Student: The target is the HTH-type transcriptional regulator TtuA: MDIINDINLRLLQTFLVVASEGSFRMAGEKLSRAHSAISIQIRQLEEQLQVKLFERTTRSVKLTEEGAKLQESLRKAHFEIQHGLREIREAADLKRGQLSLASSSHVASVHLPSILTEFVSQFPEVAVTIRELTSTDLYAALRMQEVDFAIGPHGTDQAFEFIPILVEPLHAVVHPRFLNPSKDTVTWREIAGFPILLPAPQTAMRRIVDKVLNDVGVESPNRYQFIHAETIIAMAEAGLGIAVQPGTRLAKHPTTTARVMTLTDPHIRRAMSLIRLKNRVLSPTARYLADKIVAEVRRVTGYSPEEDFIVS

The starting minibinder is: MRVYLDKDGDLVIELDEAYQIYIAGTSDGNFKIWFVKDPDSGKSISVIIPRELRKKIKRIKIRPR

Backbone model:
Amino acid sequence: MDIINDINLRLLQTFLVVASEGSFRMAGEKLSRAHSAISIQIRQLEEQLQVKLFERTTRSVKLTEEGAKLQESLRKAHFEIQHGLREIREAADLKRGQLSLASSSHVASVHLPSILTEFVSQFPEVAVTIRELTSTDLYAALRMQEVDFAIGPHGTDQAFEFIPILVEPLHAVVHPRFLNPSKDTVTWREIAGFPILLPAPQTAMRRIVDKVLNDVGVESPNRYQFIHAETIIAMAEAGLGIAVQPGTRLAKHPTTTARVMTLTDPHIRRAMSLIRLKNRVLSPTARYLADKIVAEVRRVTGYSPEEDFIVS
Amino acid sequence: MRVYLDKDGDLVIELDEAYQIYIAGTSDGNFKIWFVKDPDSGKSISVIIPRELRKKIKRIKIRPR
């Protein structure tokens, strides 16, 4: 028996909007329906499925476990339908496509501007959505199919295909009040005794930084934490502490004295990749931009997959 | 985690879970690969490849188990 033929698809749509908005009132506004009509439709769906989808004990809208499972499944189904419709439209005219992508802050600020500017000039009618996200949010956006592809840290998650495009080492941003060596490198031991500007907590990078500093065995006198790399770099330039950041470049200013130095002993680096869901074909427009990003970033950075000794 | 050499002389690392990869080298030539979760779960593993072994292997393949 095909259960989808027995369920009113309009009820499923109403469910998705209520779950997404977190409010029956807001869902009613979005669907141009009275709050009471939305409530009736949700009750009808719950009766048809013989389960509760929302909890009844709070003023705020909360999904049950069954509701959360349904939301996840329907979000994926909705994406597949939209993807298929976009493929049909884009096969007829690449210039009328749409796409969405997420990127880490460094790649977005350093590598994407020229590529995206050229792309939108060439395809001015393509609807482009770009999100700057942390690595955790970037992987989540891919799993939830909120973006077509992403650019972020290379990894091993089997759900994704990772196409490496560059390798970024960890750097220190050092105000000369702390250290001013003549060379462009600094060891972890050399910086560990100064105030350190730490990466966001609960990230892979923070785990690595904490482990390396702990292995050095020097207690840091002050620990400051910031979410955004821009803030961390600004604080390092002001001399609050020494920042540890991947692929960091300082803009050259007449008054700026902080230096970007390569961290050594150990020399820590990671690959950044174009990332997409493994079992999904990109739409023609998204594929075109993804291929362009891979080619241009590899060309500018000199990354060569044949010379990379680690293969996924 | 499984670690072995395949017929081509490549070092193969098979993982049970998803990780981000960090690569560390030291001045003595040793090579270390960290496998770290994001978000961090307090769980990380590493493989240390001595300098002499690194010179003998062609590639390091990282794949699911």
């Amino acid at each position: 028996m095909d259960i989808i033929n027995d369920i009113n698809l309009r009820l499923l749509q109403t469910f998705l909007v209520v779950a997404s908005e977190g409010s029956f009132r807001m869902a009613g506004e979005k669907l141009s329906r009275a709050h009471s009509a939305i409530s009736i439709q949700i009750r009808q769906l719950e009766e048809q499925l013989q389960v509760k989808l929302f909890e009844r004990t709070t003023r705020s809208v909360k999904l049950t476990e069954e509701g959360a499972k349904l939301q996840e499944s329907l979000r994926k189904a909705h994406f597949e339908i939209q993807h298929g419709l976009r493929e049909i439209r884009e096969a007829a005219d690449l210039k009328r496509g749409q796409l969405s992508l997420a990127s880490s802050s460094h790649v977005a600020s350093v590598h994407l501007p020229s590529i995206l500017t050229e792309f939108v000039s060439q395809f001015p009618e393509v609807a482009v959505t770009i999100r700057e996200l942390t690595s955790t949010d970037l992987y989540a956006a891919l799993r939830m199919q909120e973006v077509d592809f992403a650019i972020g840290p290379h990894g091993t998650d089997q759900a994704f295909e990772f196409i490496p495009i560059l390798v970024e080492p960890l750097h220190a941003v050092v105000h000369p009040r702390f250290l001013n060596p003549s060379k462009d490198t600094v060891t972890w031991r050399e910086i560990a005794g100064f105030p350190i500007l730490l990466p966001a907590p609960q990230t892979a990078m923070r785990r690595i930084v904490d482990k390396v500093l702990n292995d050095v065995g020097v207690e840091s006198p002050n620990r400051y934490q910031f979410i955004h790399a821009e803030t961390i770099i600004a604080m390092a330039e002001a001399g609050l502490g020494i920042a540890v950041q991947p692929g960091t470049r300082l803009a050259k200013h007449p008054t700026t004295t902080a230096r970007v130095m390569t961290l050594t002993d150990p020399h820590i680096r990671r690959a950044m990749s174009l990332i997409r869901l493994k079992n999904r074909v990109l739409s023609p427009t998204a594929r075109y931009l993804a291929d362009k990003i891979v080619a241009e970033v590899r060309r500018v950075t000199g990354y060569s997959p044949e010379e990379d000794f680690i293969v996924s | 985690m499984r670690v072995y050499l395949d017929k081509d002389g490549d070092l193969v690392i098979e993982l049970d879970e998803a990780y981000q990869i960090y690569i560390a080298g030291t001045s003595d030539g040793n090579f270390k690969i960290w496998f770290v979760k994001d978000p961090d779960s307090g769980k990380s593993i590493s493989v240390i490849i001595p300098r002499e072994l690194r010179k003998k292997i062609k590639r390091i393949k990282i794949r699911p188990r």

Tutor: All structures and binding outcomes here are computational predictions, not measurements.

Student: Imagine a binder differing from the start only by Y19W and K61Q. How does its affinity compare?

Tutor: Predicted affinity is far lower, so the start remains our reference, the best design so far. Binder Tyr19 hydrogen-bonds through its backbone to target Thr156, while Lys61 grazes target Val311. Tryptophan could make the same backbone bonds, but the variant has no reliable pose, leaving the cause unclear.

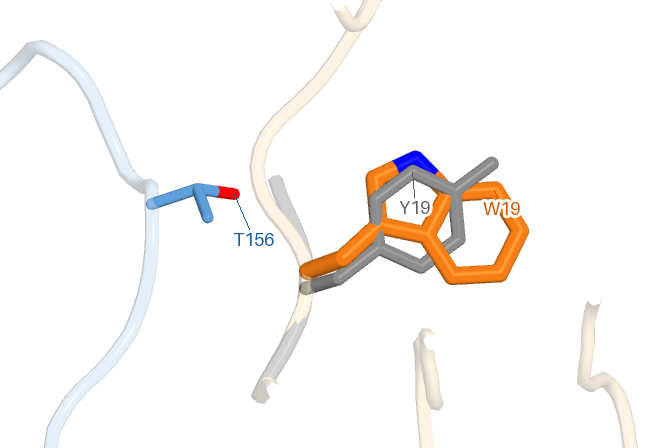
Y19W overlaid on the reference pose near target Thr156, with the old side chain gray, the new orange and the target blue. These views use one predicted model apiece and draw its polar contacts as dashes; the text goes by what most predictions agree on, which may be fewer bonds.

Student: E17H and S27Y: keep or toss?

Tutor: Toss; predicted binding worsens greatly. Binder Glu17 only brushes target Thr156, but the loop residue Ser27 hydrogen-bonds to target Asp265. A bulky tyrosine may not fit there, though the variant cannot be placed confidently.

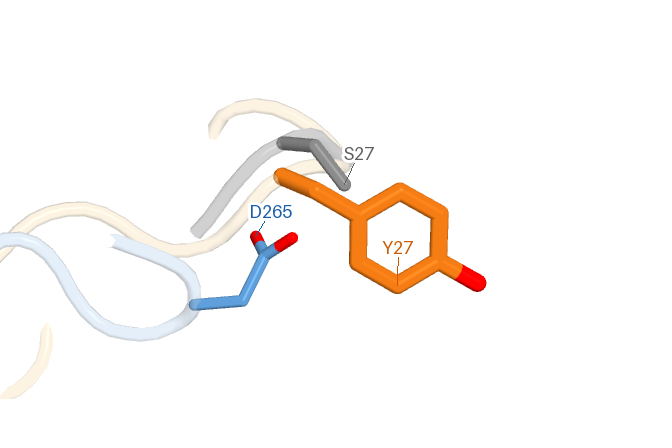
S27Y overlaid on the reference pose, beside target Asp265.

Student: Is the variant with P39D and S44F worse at binding?

Tutor: No, it is predicted to be better, and becomes the reference. Binder Pro39 rests against target Thr136; Asp39 instead makes backbone hydrogen bonds with target Gln202 and Arg207. Binder Ser44 hardly reaches target Arg207, whereas Phe44 lies against Arg207, Ile208 and Lys211. Both a freer loop and a ring covering nonpolar surface may help.

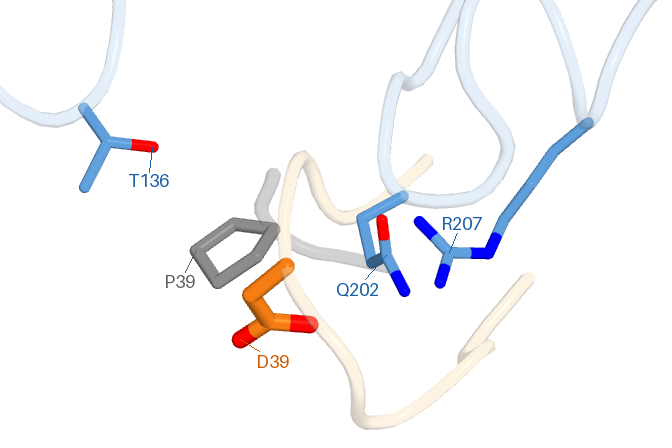
P39D with target Thr136, Gln202 and Arg207.

Student: What happens to binding with W34K and F35Y?

Tutor: It is predicted to get much weaker, with no dependable pose. Binder Trp34 covers target Ile208, Val212 and Ile268, and its neighbor Phe35 meets target Thr156. Charged lysine probably suits that hydrophobic patch poorly, although the tyrosine may contribute.

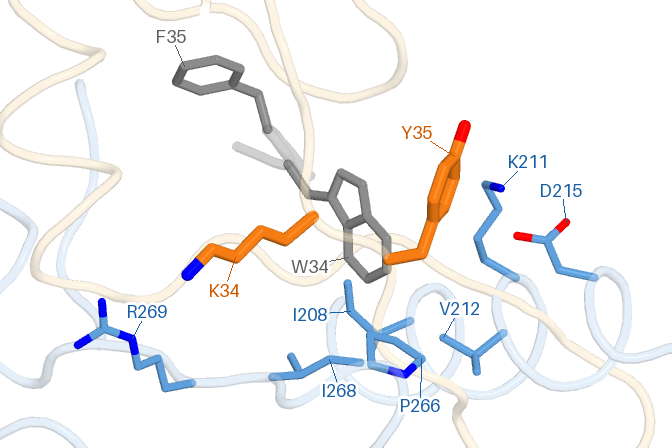
W34K and F35Y overlaid on the reference pose, with target Ile208, Val212 and Ile268.

Student: Suppose only F35N and R63P change. How does affinity compare?

Tutor: It is computed to be far lower, again without a trustworthy pose. Binder Phe35 leans on target Thr156, while Arg63 skims target Gln158. Asparagine removes an aromatic ring and proline can disrupt a strand, so the binder's own fold may suffer.

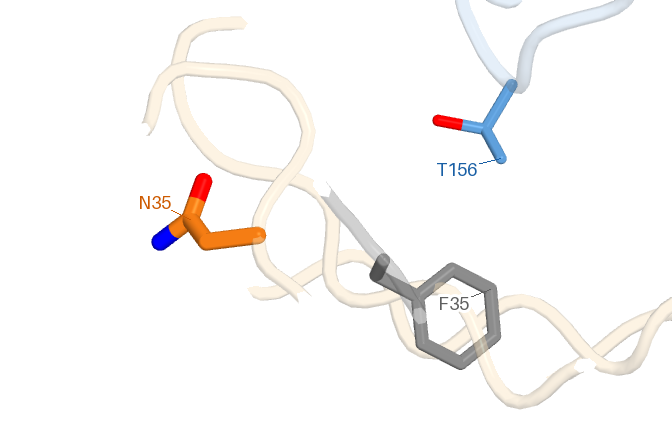
F35N overlaid on the reference pose, near target Thr156.

Student: Keep or toss A24L with D38E?

Tutor: Either; predicted binding is about the same, and the reference stays. Binder Leu24 presses against target Pro266 and Ile268, which alanine scarcely reaches, and Glu38 retains hydrogen bonds to target Ser135, Thr136 and Ala204. Binder Trp34 and Val36 lose some packing, perhaps offsetting any gain.

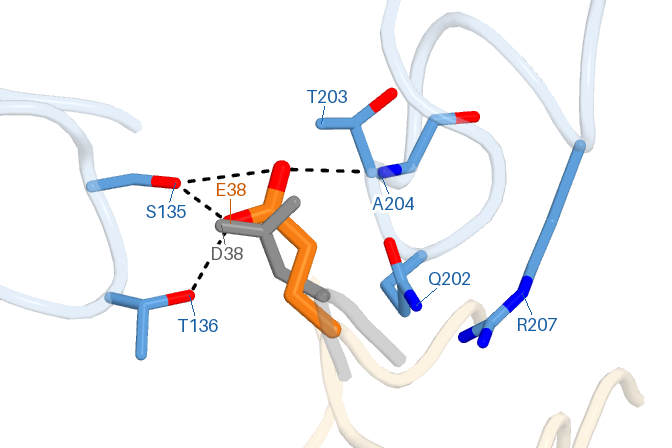
D38E with target Ser135, Thr136 and Ala204.

Student: Do G25Q and R63K make binding worse?

Tutor: No, the prediction is better, and both carry forward. Binder Gln25 keeps glycine's backbone bond to target His267, Lys63 has no lasting contact, and binder Ser27 gains a backbone bond to target Asp265. Glutamine may steady the strand better than glycine, but the contacts explain little.

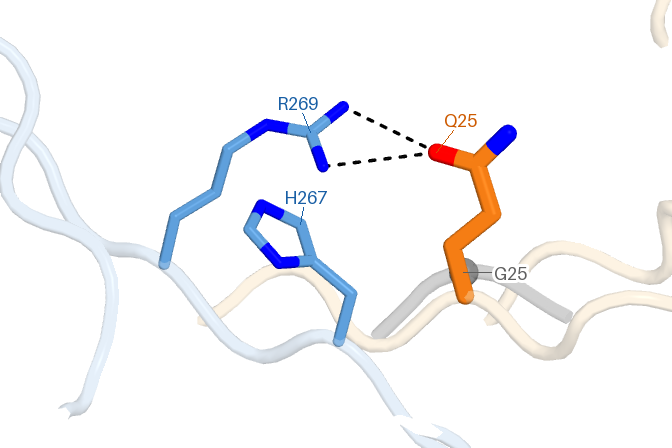
G25Q with target His267 and Arg269.

Student: What if we go with Q25E and F31R?

Tutor: Predicted binding improves, giving a new reference. Binder Glu25 keeps the backbone bond and adds a salt bridge to target Arg269. Binder Arg31 trades phenylalanine's contact with target Phe309 for hydrogen bonds to the target backbone at Ile310, Val311 and Ser312. It sits near the similarly charged Arg269, a repulsion Glu25 may soften, so the mutations could work together.

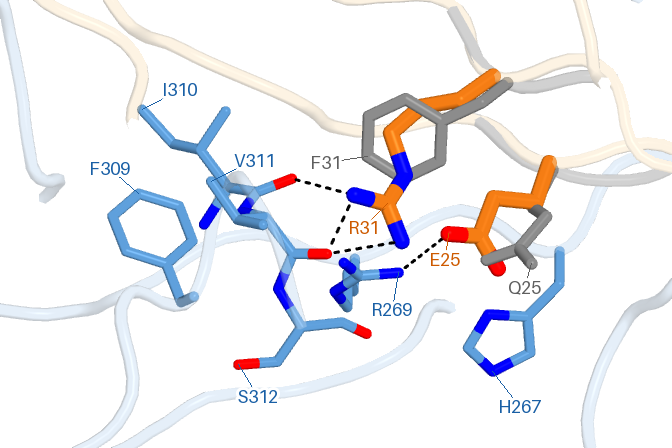
F31R and Q25E with target His267, Arg269 and Phe309 through Ser312.

Student: Now imagine A24L and D38E on this reference. How does affinity compare?

Tutor: Predicted affinity is lower. The new side chains make the same contacts as in their earlier trial, but binder Ile21 loses its hold on target His154 and Gly155, and binder Ser27 its backbone bond to target Asp265. The pair's effect apparently depends on its surroundings.

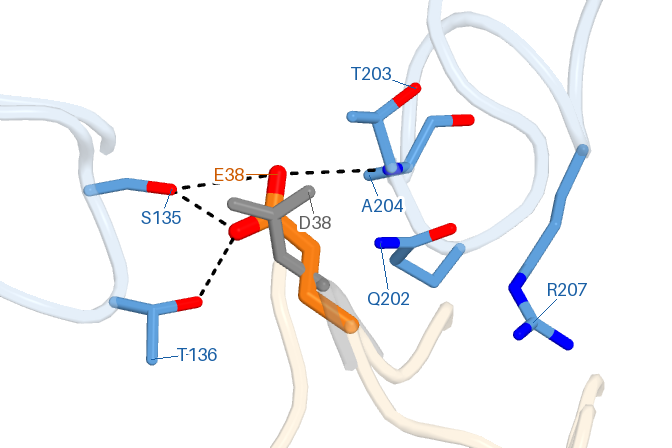
D38E with target Ser135, Thr136, Thr203 and Ala204.

Student: Q20S plus D39N: keep or toss?

Tutor: Toss; modelled binding is much worse. Binder Gln20 hydrogen-bonds to target Ser135 and touches Pro153, and serine seems too short for either job. Binder Asn39 keeps the backbone bond to target Gln202 but loses the one to Arg207. Either mutation could be responsible.

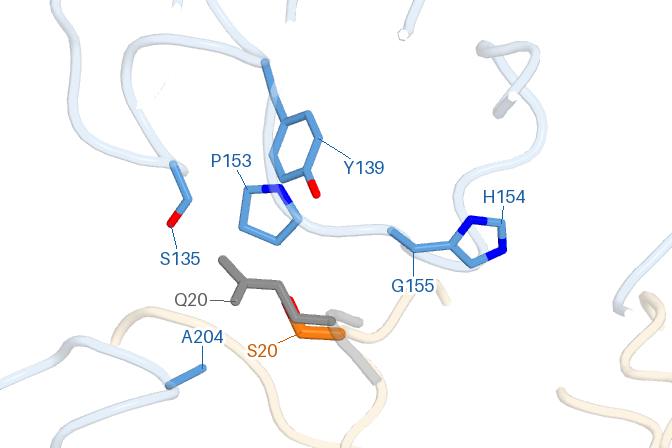
Q20S with target Ser135, Pro153, His154 and Ala204.

Student: Is the A24L and R31K variant a worse binder?

Tutor: Yes, it is predicted to be. Binder Leu24 again meets target Pro266 and Ile268. Binder Lys31 still bonds to the backbone of target Ile310 and Val311, but loses the Ser312 bond and the Val311 packing. Arginine's broader head may span this stretch better, though the trial does not isolate it.

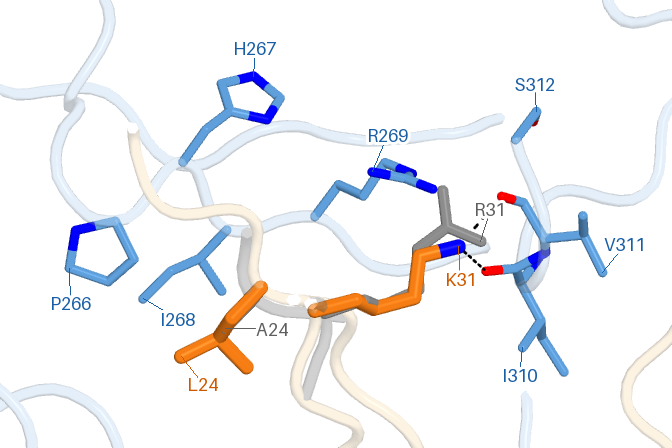
R31K and A24L with target Pro266, Ile268 and Ile310 through Ser312.

Student: What happens with D38F and D39E?

Tutor: Predicted binding weakens sharply. Binder Asp38 hydrogen-bonds to target Ser135, Thr136 and Ala204, whereas phenylalanine makes only glancing contacts. Binder Glu39 loses the backbone bonds to target Gln202 and Arg207. A large nonpolar ring plausibly displaces the loop from this polar site.

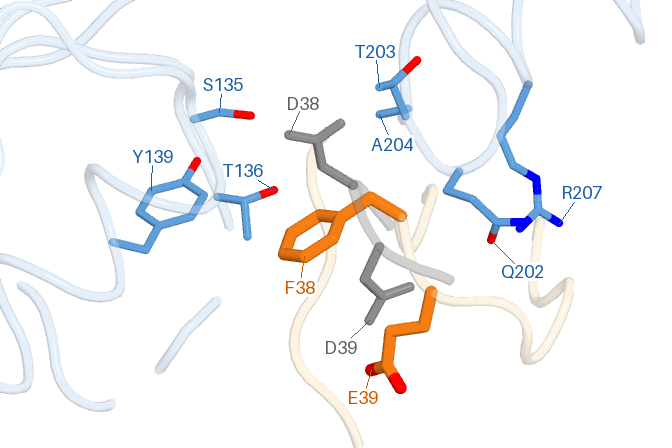
D38F and D39E with target Ser135, Thr136, Gln202 and Arg207.

Student: Picture the reference with just K37Y and S41L. Where does affinity land?

Tutor: Far lower, by prediction. Binder Tyr37 keeps the backbone bond to target Arg207, and Leu41 loses only serine's faint touch there. Farther away, binder Leu15, Ala18 and Tyr19 lose or shift contacts with target Thr156 and Asp157. The local contacts do not explain so large a drop.

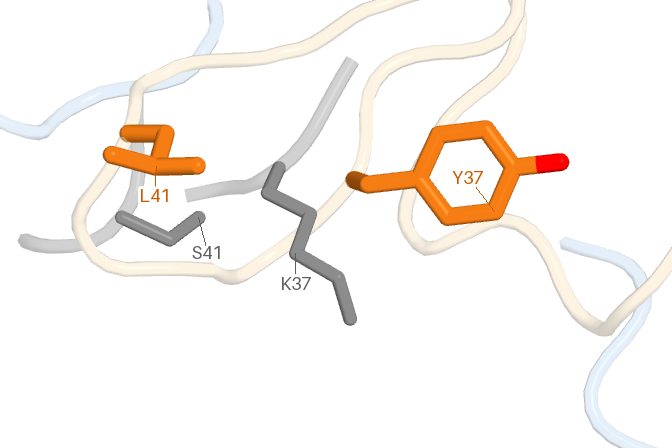
K37Y and S41L, with no target residue close enough to draw.

Student: Q20V and D39E: keep or toss?

Tutor: Toss; binding is expected to worsen. Binder Val20 nestles against target Tyr139 and Pro153 but lacks glutamine's hydrogen bond to Ser135. Binder Glu39 keeps its backbone bond to target Arg207 and loses the one to Gln202. Binder Asp40 picks up Gln202, apparently without making up the difference.

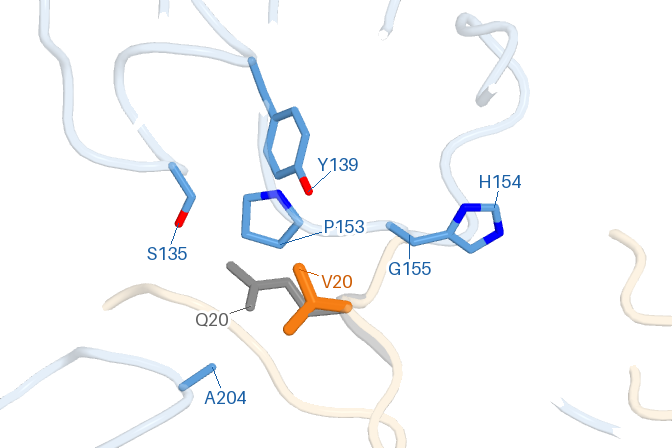
Q20V with target Ser135, Tyr139 and Pro153.

Student: Which design is best overall?

Tutor: The one carrying G25E, F31R, P39D, S44F and R63K, predicted to bind far better than the start, with a confidently modelled interface: MRVYLDKDGDLVIELDEAYQIYIAETSDGNRKIWFVKDDDSGKFISVIIPRELRKKIKRIKIKPR

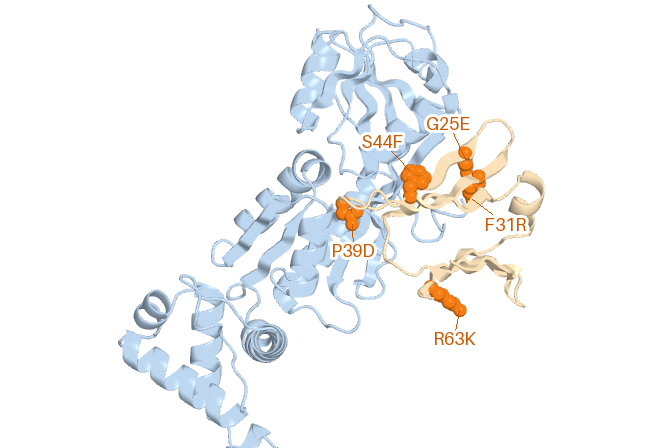
The final complex, with the target pale blue, the binder pale orange and side chains differing from the start as orange spheres.

Student: So what does this target want from a binder?

Tutor: The predictions favor a binder strand whose backbone, at positions 21, 23 and 25, pairs with target His154, Arg269 and His267. They favor aromatic Trp34 and Phe44 over the surface around target Ile208, and Phe35 beside target Thr156. The preferred polar residues are an acid at 25 for target Arg269, arginine at 31 for the target's C-terminal backbone, Gln20 and Asp38 for target Ser135, and Asp39 near target Gln202 and Arg207.

They disfavor variants with lysine at 34, bulky rings at 27 or 38, short side chains at 20, or proline in the last strand. Because the mutations come in pairs, each single-position preference remains an inference.